# Sequence changes in a minibinder against a Coemansia serine hydrolase domain-containing protein

Target, a serine hydrolase domain-containing protein from Coemansia: MSSKLRVLCLHGYTQTAQKFRERTGPFRRSLKNDLDFCFITAPHAATEFDSGNAWWNRVPDSDPRRIWAEVQVSLDLISRVLREEGPFDGILGFSQGAGMAAIAMAMLPEMRMGFAILVAGFMPDMKEFTSSIERSRISVPALVVVGEKDEIVPAIRGKLLAQEAFTQGRALSAV

Starting binder: MVKFEVFEDDDGYVVYVELDDDDEEANKEALRLAKNAVSKIKPSRVNKAIKAFLEFLEEDGFDALFDDDDDDLFR

All structures and effects on binding described here were computational predictions, not laboratory measurements.

1. The first candidate changed binder Asp9 to Leu, Asp11 to Ile, Ile50 to Val and Leu73 to Val. Asp9 and Ile50 had contacted target Thr167 and Leu143, respectively; Asp11 and Leu73 had grazed target Ser139 and Tyr13. It was expected to be a weaker binder than the starting design, which remained the incumbent. Leu9 added target Gln168 and Ile11 settled against Ser139, but the binder's first strand lost backbone hydrogen bonds to target Val175, possibly outweighing those gains.

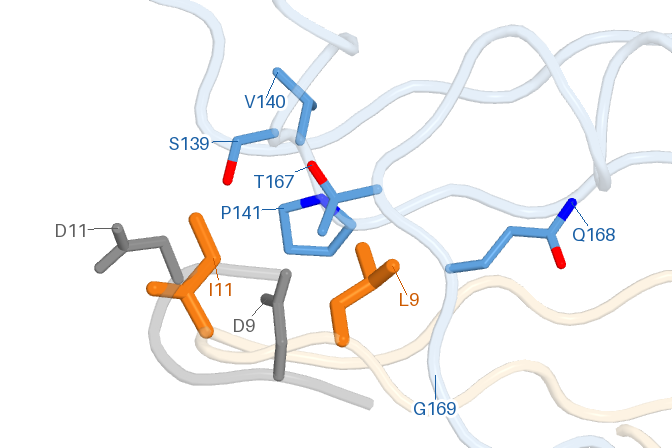
Asp9 to Leu and Asp11 to Ile near target Ser139, Thr167 and Gln168, with old side chains gray, new ones orange and target residues blue. Only one of the repeated predictions is pictured each time, with dashes for its possible hydrogen bonds; the text follows the consensus of the predictions, so the two can differ.

2. Binder Glu5 and Glu8 changed to Lys, Asp11 to Asn and Glu18 to Arg. The first three had lain by target Ala174, Leu172 and Ser139, and Glu18 against target Val146, Ala155 and the like-charged Glu148. Expected to be a stronger binder, this candidate became the incumbent. Arg18 formed a salt bridge with Glu148, and Lys8 a backbone hydrogen bond with target Arg170. Replacing repulsion with attraction plausibly helped, although no change was isolated.

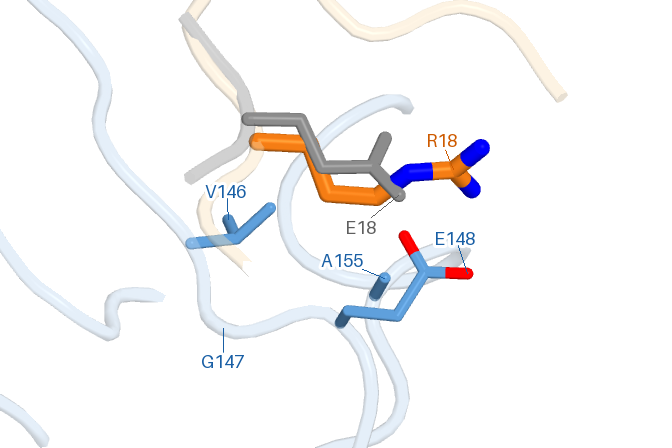
Glu18 to Arg beside target Val146, Glu148 and Ala155.

3. In the binder's first strand, Lys3 changed to Arg and Val6 to Leu. Lys3 had formed a salt bridge with target Glu148, and Val6 a backbone hydrogen bond with target Leu172. The result was expected to be a stronger binder and replaced the incumbent. Neither new residue held a steady contact, though binder Phe7 gained Leu172. The contacts did not explain the improvement.

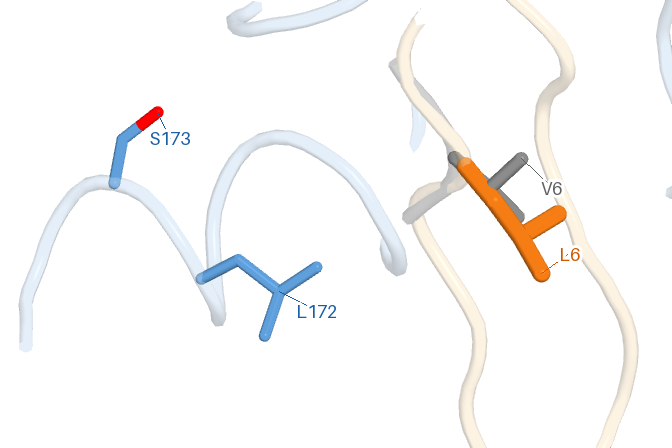
Val6 to Leu near target Leu172 and Ser173.

4. Binder Phe7 changed to Tyr and Arg75 to Phe. Phe7 had touched target Gln163, Gln168, Gly169 and Leu172, while Arg75's backbone had hydrogen-bonded to target Gln96. The candidate was expected to be a comparable binder and was not retained. Tyr7 met target Ala171 and Phe75 brushed target Trp56 and Arg58, suggesting that the old contacts were replaceable.

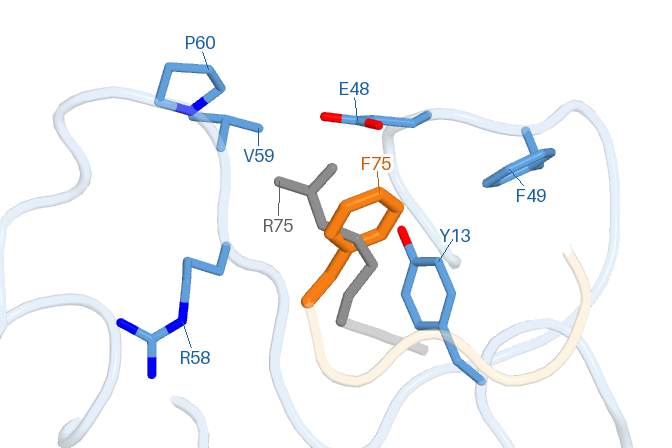
Arg75 to Phe with target Tyr13, Phe49 and Arg58.

5. This candidate changed binder Asp9 to Leu, Tyr13 to Thr, Lys48 to Ile and Phe66 to Pro. On the target, Asp9 had grazed Gln168, Tyr13 had covered Pro141, Lys48 had paired with Asp34, and Phe66 had touched Phe94 while hydrogen-bonding to Arg23 through its backbone. A much weaker binder was expected, and the incumbent stood. The binder repositioned, losing the Pro141 contact, the Asp34 salt bridge and that hydrogen bond. Isoleucine's lack of charge and proline's constrained backbone may both have contributed.

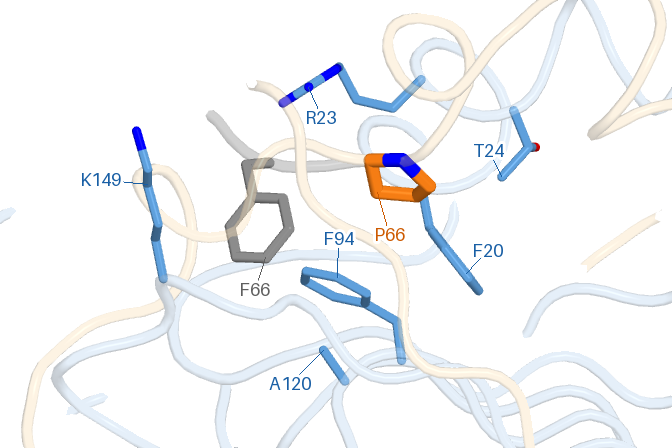
Phe66 to Pro near target Phe20, Arg23 and Phe94.

6. Arg45, in the binder's second helix, changed to His. It had rested on target Leu5 and hydrogen-bonded to the backbone of target Ser3. The candidate was expected to be a weaker binder and was dropped. His45 kept Leu5 but lost the hydrogen bond, probably because it lacked arginine's reach.

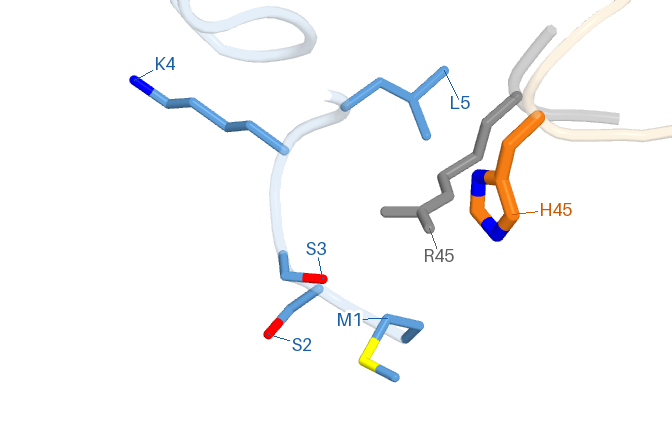
Arg45 to His beside target Ser3 and Leu5.

7. In the same helix, Val46 changed to Ile and Leu57 to Glu. Val46 had contacted target Phe115 and Pro141, and Leu57 target Val145. The expectation was a much weaker binder, so neither change was kept. Ile46 added target Gly114, whereas Glu57 scarcely reached Val145. A carboxylate likely suited this nonpolar surface poorly, although crowding by Ile46 could not be excluded.

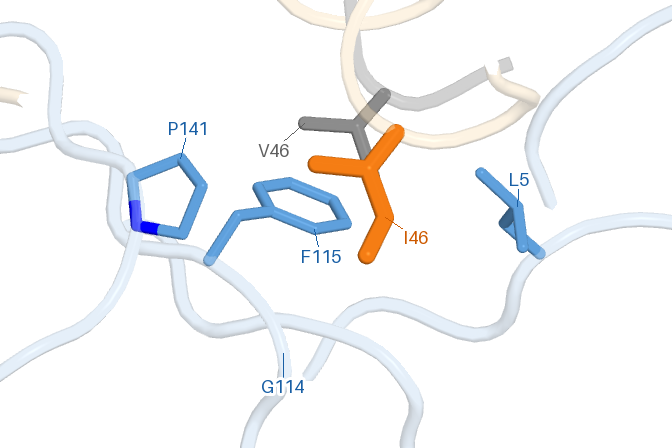
Val46 to Ile near target Gly114, Phe115 and Pro141.

8. Binder Tyr16 changed to Gln, Leu73 to Phe, Phe74 to Met and Arg75 to Lys. Tyr16 had touched target Val146, Lys159 and Ala162; the three terminal residues had reached target Tyr13, Gln96, Ile152 and Val153. This was expected to be a binder of similar strength, leaving the incumbent in place. In an altered pose, Gln16 met target Val144, while Met74 and Lys75 had no lasting contacts, suggesting that the terminus contributed little.

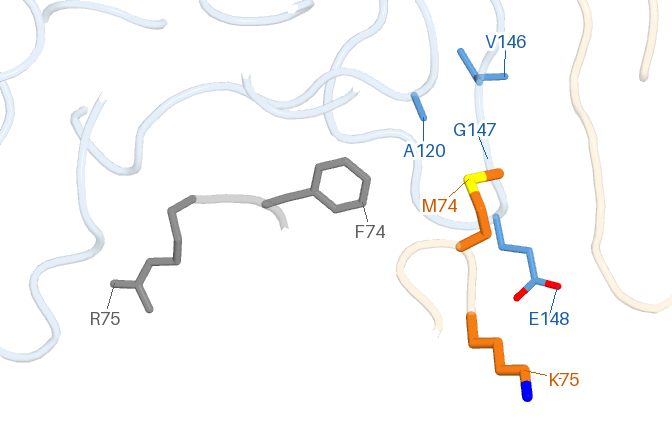
Phe74 to Met and Arg75 to Lys with target Ala120 and Val146 through Glu148, the old binder overlaid on the new pose.

9. Asp71, in the binder's third helix and without a consistent target contact, changed to Glu. Neither a stronger nor a weaker binder was expected, and Asp71 stayed. Glu71 also found no partner, so lengthening this acidic side chain probably mattered little.

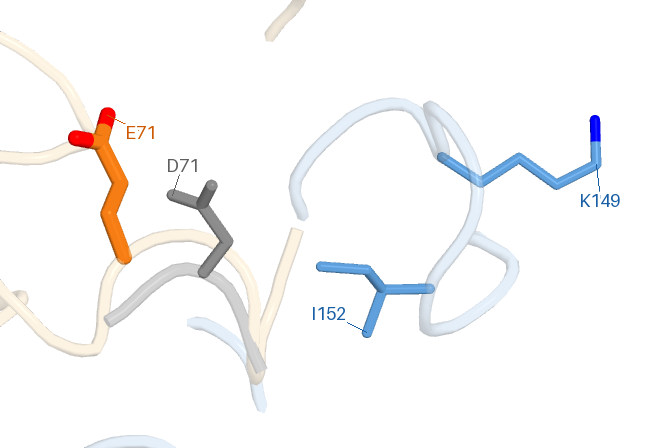
Asp71 to Glu with target Lys149 and Ile152.

10. The binder changes were Val17 to Leu, Ile50 to Thr, Leu65 to His and Phe66 to Trp. Val17 had made backbone hydrogen bonds with target Val144 and Val146, Ile50 had touched target Ile117 and Leu143, and Leu65 and Phe66 had both engaged target Arg23 and Phe94. The candidate, expected to be a much weaker binder, was discarded. The binder moved, Leu17 paired with target Val175 instead, and Thr50 and His65 made only glancing contacts, though Trp66 kept Phe94. Disrupted strand pairing and poorer hydrophobic coverage were plausible causes.

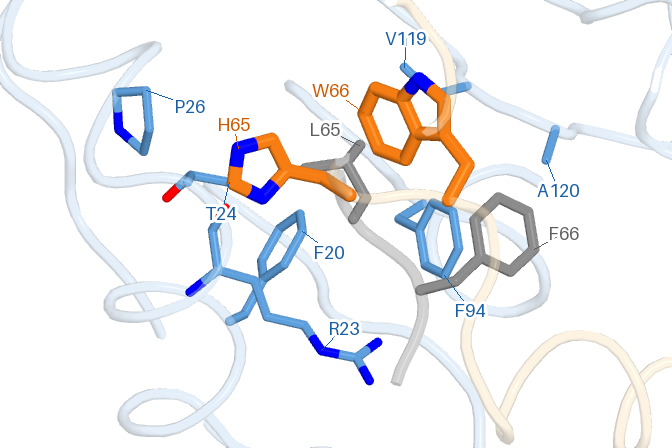
Leu65 to His and Phe66 to Trp near target Arg23, Phe94 and Val119.

11. Binder Asp9 changed to Thr, Ile50 to Pro, Leu57 to Tyr and Phe74 to Leu. Their respective target neighbors had included Gln168, Leu143, Val145 and Ile152. The incumbent remained, as this was expected to be a weaker binder. Pro50 and Tyr57 kept their partners in a displaced pose, while Thr9 met target Phe166 and Leu74 target Tyr13. Proline may have strained the second helix, where binder Arg45 lost its hydrogen bond.

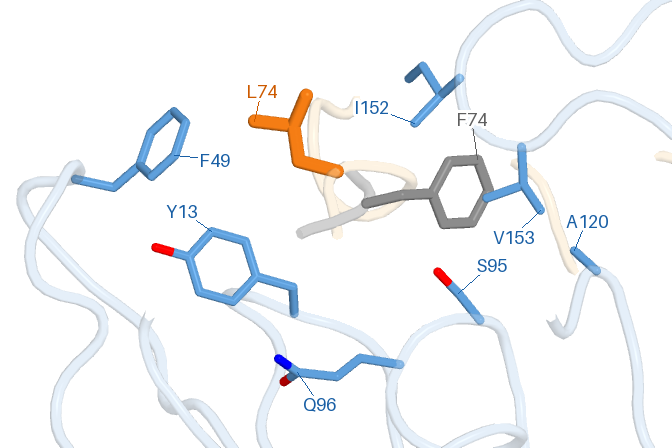
Phe74 to Leu among target Tyr13, Ile152 and Val153.

12. This candidate changed binder Val14 to Ala, Leu19 to Asn, Phe62 to Val and Phe66 to His. Val14 had contacted target Ala142, Ala162, Phe166 and Gln168; Leu19 and Phe62 had shared target Val145; and Phe66 had touched target Phe94. It was expected to be a far weaker binder and was set aside. The binder could not be placed reliably, leaving its contacts unknown. Reducing hydrophobic surface at four interface positions was a likely cause.

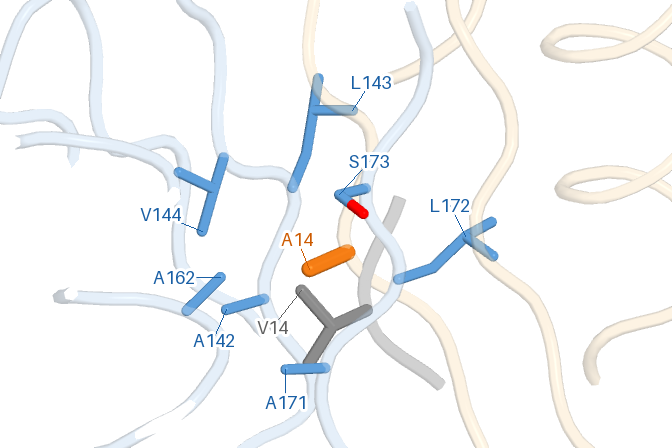
Val14 to Ala with target Ala142, Val144 and Ala162.

13. Binder Ala49, which had faced target Leu35 from the second helix, changed to Phe. A weaker binder was expected, so alanine was retained. The ring reached target Leu31 as well as Leu35, but neighboring binder Lys48 no longer lay against target Asp34. The site probably had too little room for a bulky residue.

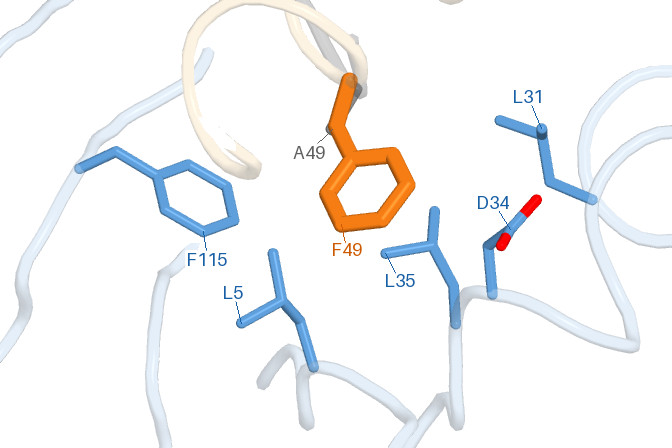
Ala49 to Phe beside target Leu31, Asp34 and Leu35.

14. Binder Phe7 changed to Tyr and Asp72 to Lys. Phe7's target contacts had included Gln163 and Leu172, and Asp72 had skimmed target Ile152. The candidate was expected to be a roughly equivalent binder and was not adopted. Tyr7 touched target Gln163, Thr167 and Ala171, while Lys72 stayed peripheral, suggesting tolerance of both the hydroxyl and the reversed charge.

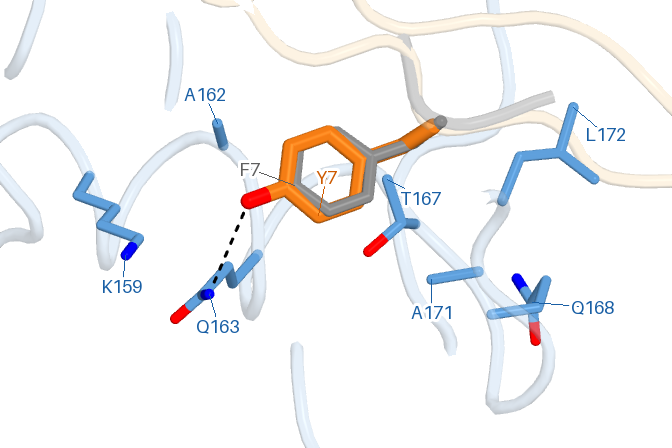
Phe7 to Tyr near target Gln163, Thr167, Ala171 and Leu172.

15. Binder Tyr13 changed to Asn, Val14 to Pro, Leu54 to Ser and Asp72 to Arg. Tyr13 had paired with the backbone of target Ala142, which Val14 also touched; Leu54 had contacted target Leu143, and Asp72 had grazed target Ile152. Expected to be a much weaker binder, the candidate was rejected. No dependable binding geometry emerged. Proline, which lacks a backbone amide hydrogen, may have disrupted the second strand, while serine offered little hydrophobic surface.

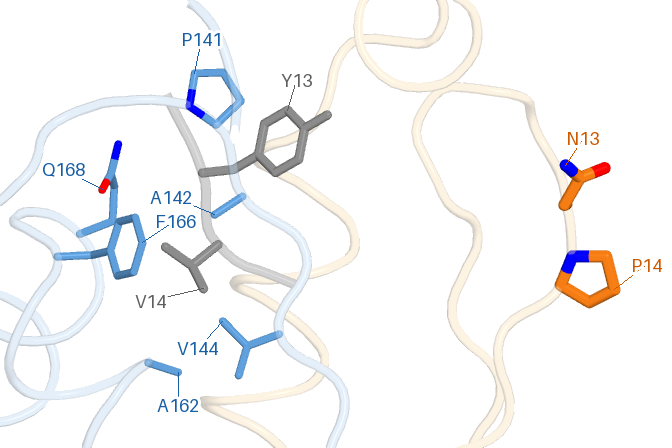
Val14 to Pro and Tyr13 to Asn near target Pro141, Ala142 and Phe166, the candidate overlaid on the incumbent's pose.

16. Asp9, in the loop between the binder's strands, changed to Val. It had only brushed target Gln168. This candidate was expected to be a stronger binder and became the incumbent. Val9 lay against target Ser139 and Val140 in a rearranged complex, with the binder's first strand pairing along target Lys159 through Phe166. A nonpolar side chain may have favored this arrangement; the earlier Leu9 and Thr9 had accompanied other changes that could have masked any benefit.

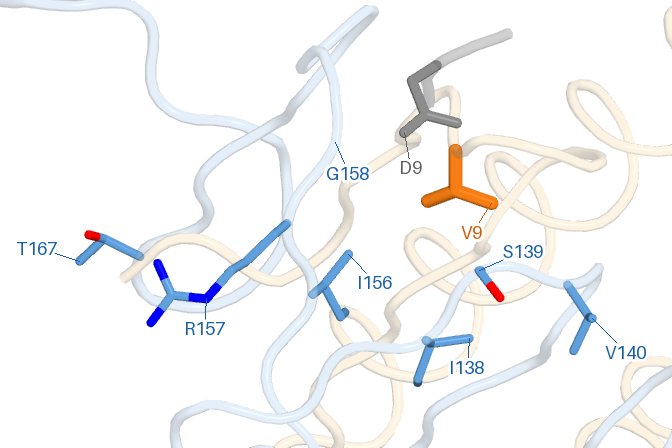
Asp9 to Val near target Ser139, Val140 and Ile156.

Candidate 16 was the best design, carrying Lys3 to Arg, Glu5 to Lys, Val6 to Leu, Glu8 to Lys, Asp9 to Val, Asp11 to Asn and Glu18 to Arg. Its interface was confidently modelled, and it was expected to be a much stronger binder than the starting design.

Final binder: MVRFKLFKVDNGYVVYVRLDDDDEEANKEALRLAKNAVSKIKPSRVNKAIKAFLEFLEEDGFDALFDDDDDDLFR

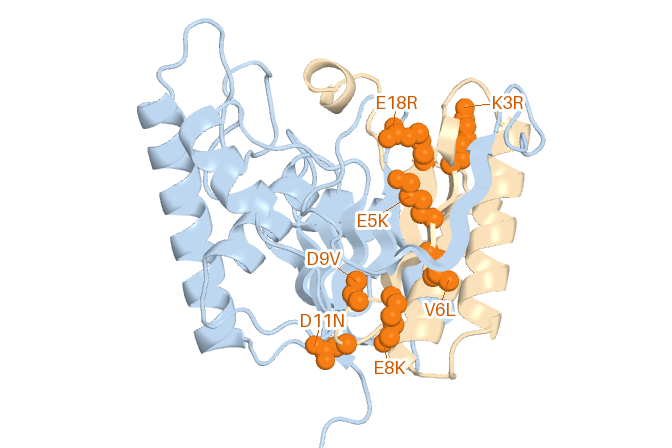
The final complex, with the target pale blue, the binder pale orange and side chains differing from the start as orange spheres.

The predictions favored a binder whose residues 13, 15, 17 and 19 paired through their backbones with target Ala142 through Glu148. Hydrophobic binder Ile50, Phe53, Leu54 and Leu57 covered target Leu143 and Val145, Phe62 met target Ala120, and Leu65 and Phe66 covered target Phe94; support for these came from contacts and grouped changes. Single changes favored valine over aspartate at binder position 9, a long hydrogen-bond donor at 45 and a small residue at 49. Positive charge appeared suitable at 48, opposite target Asp34, and possibly at 18, although its salt bridge was absent from the final model. Binder positions 71 to 75 seemed tolerant. The predictions disfavored combinations that introduced proline at the interface or made its central hydrophobic residues smaller, polar or charged.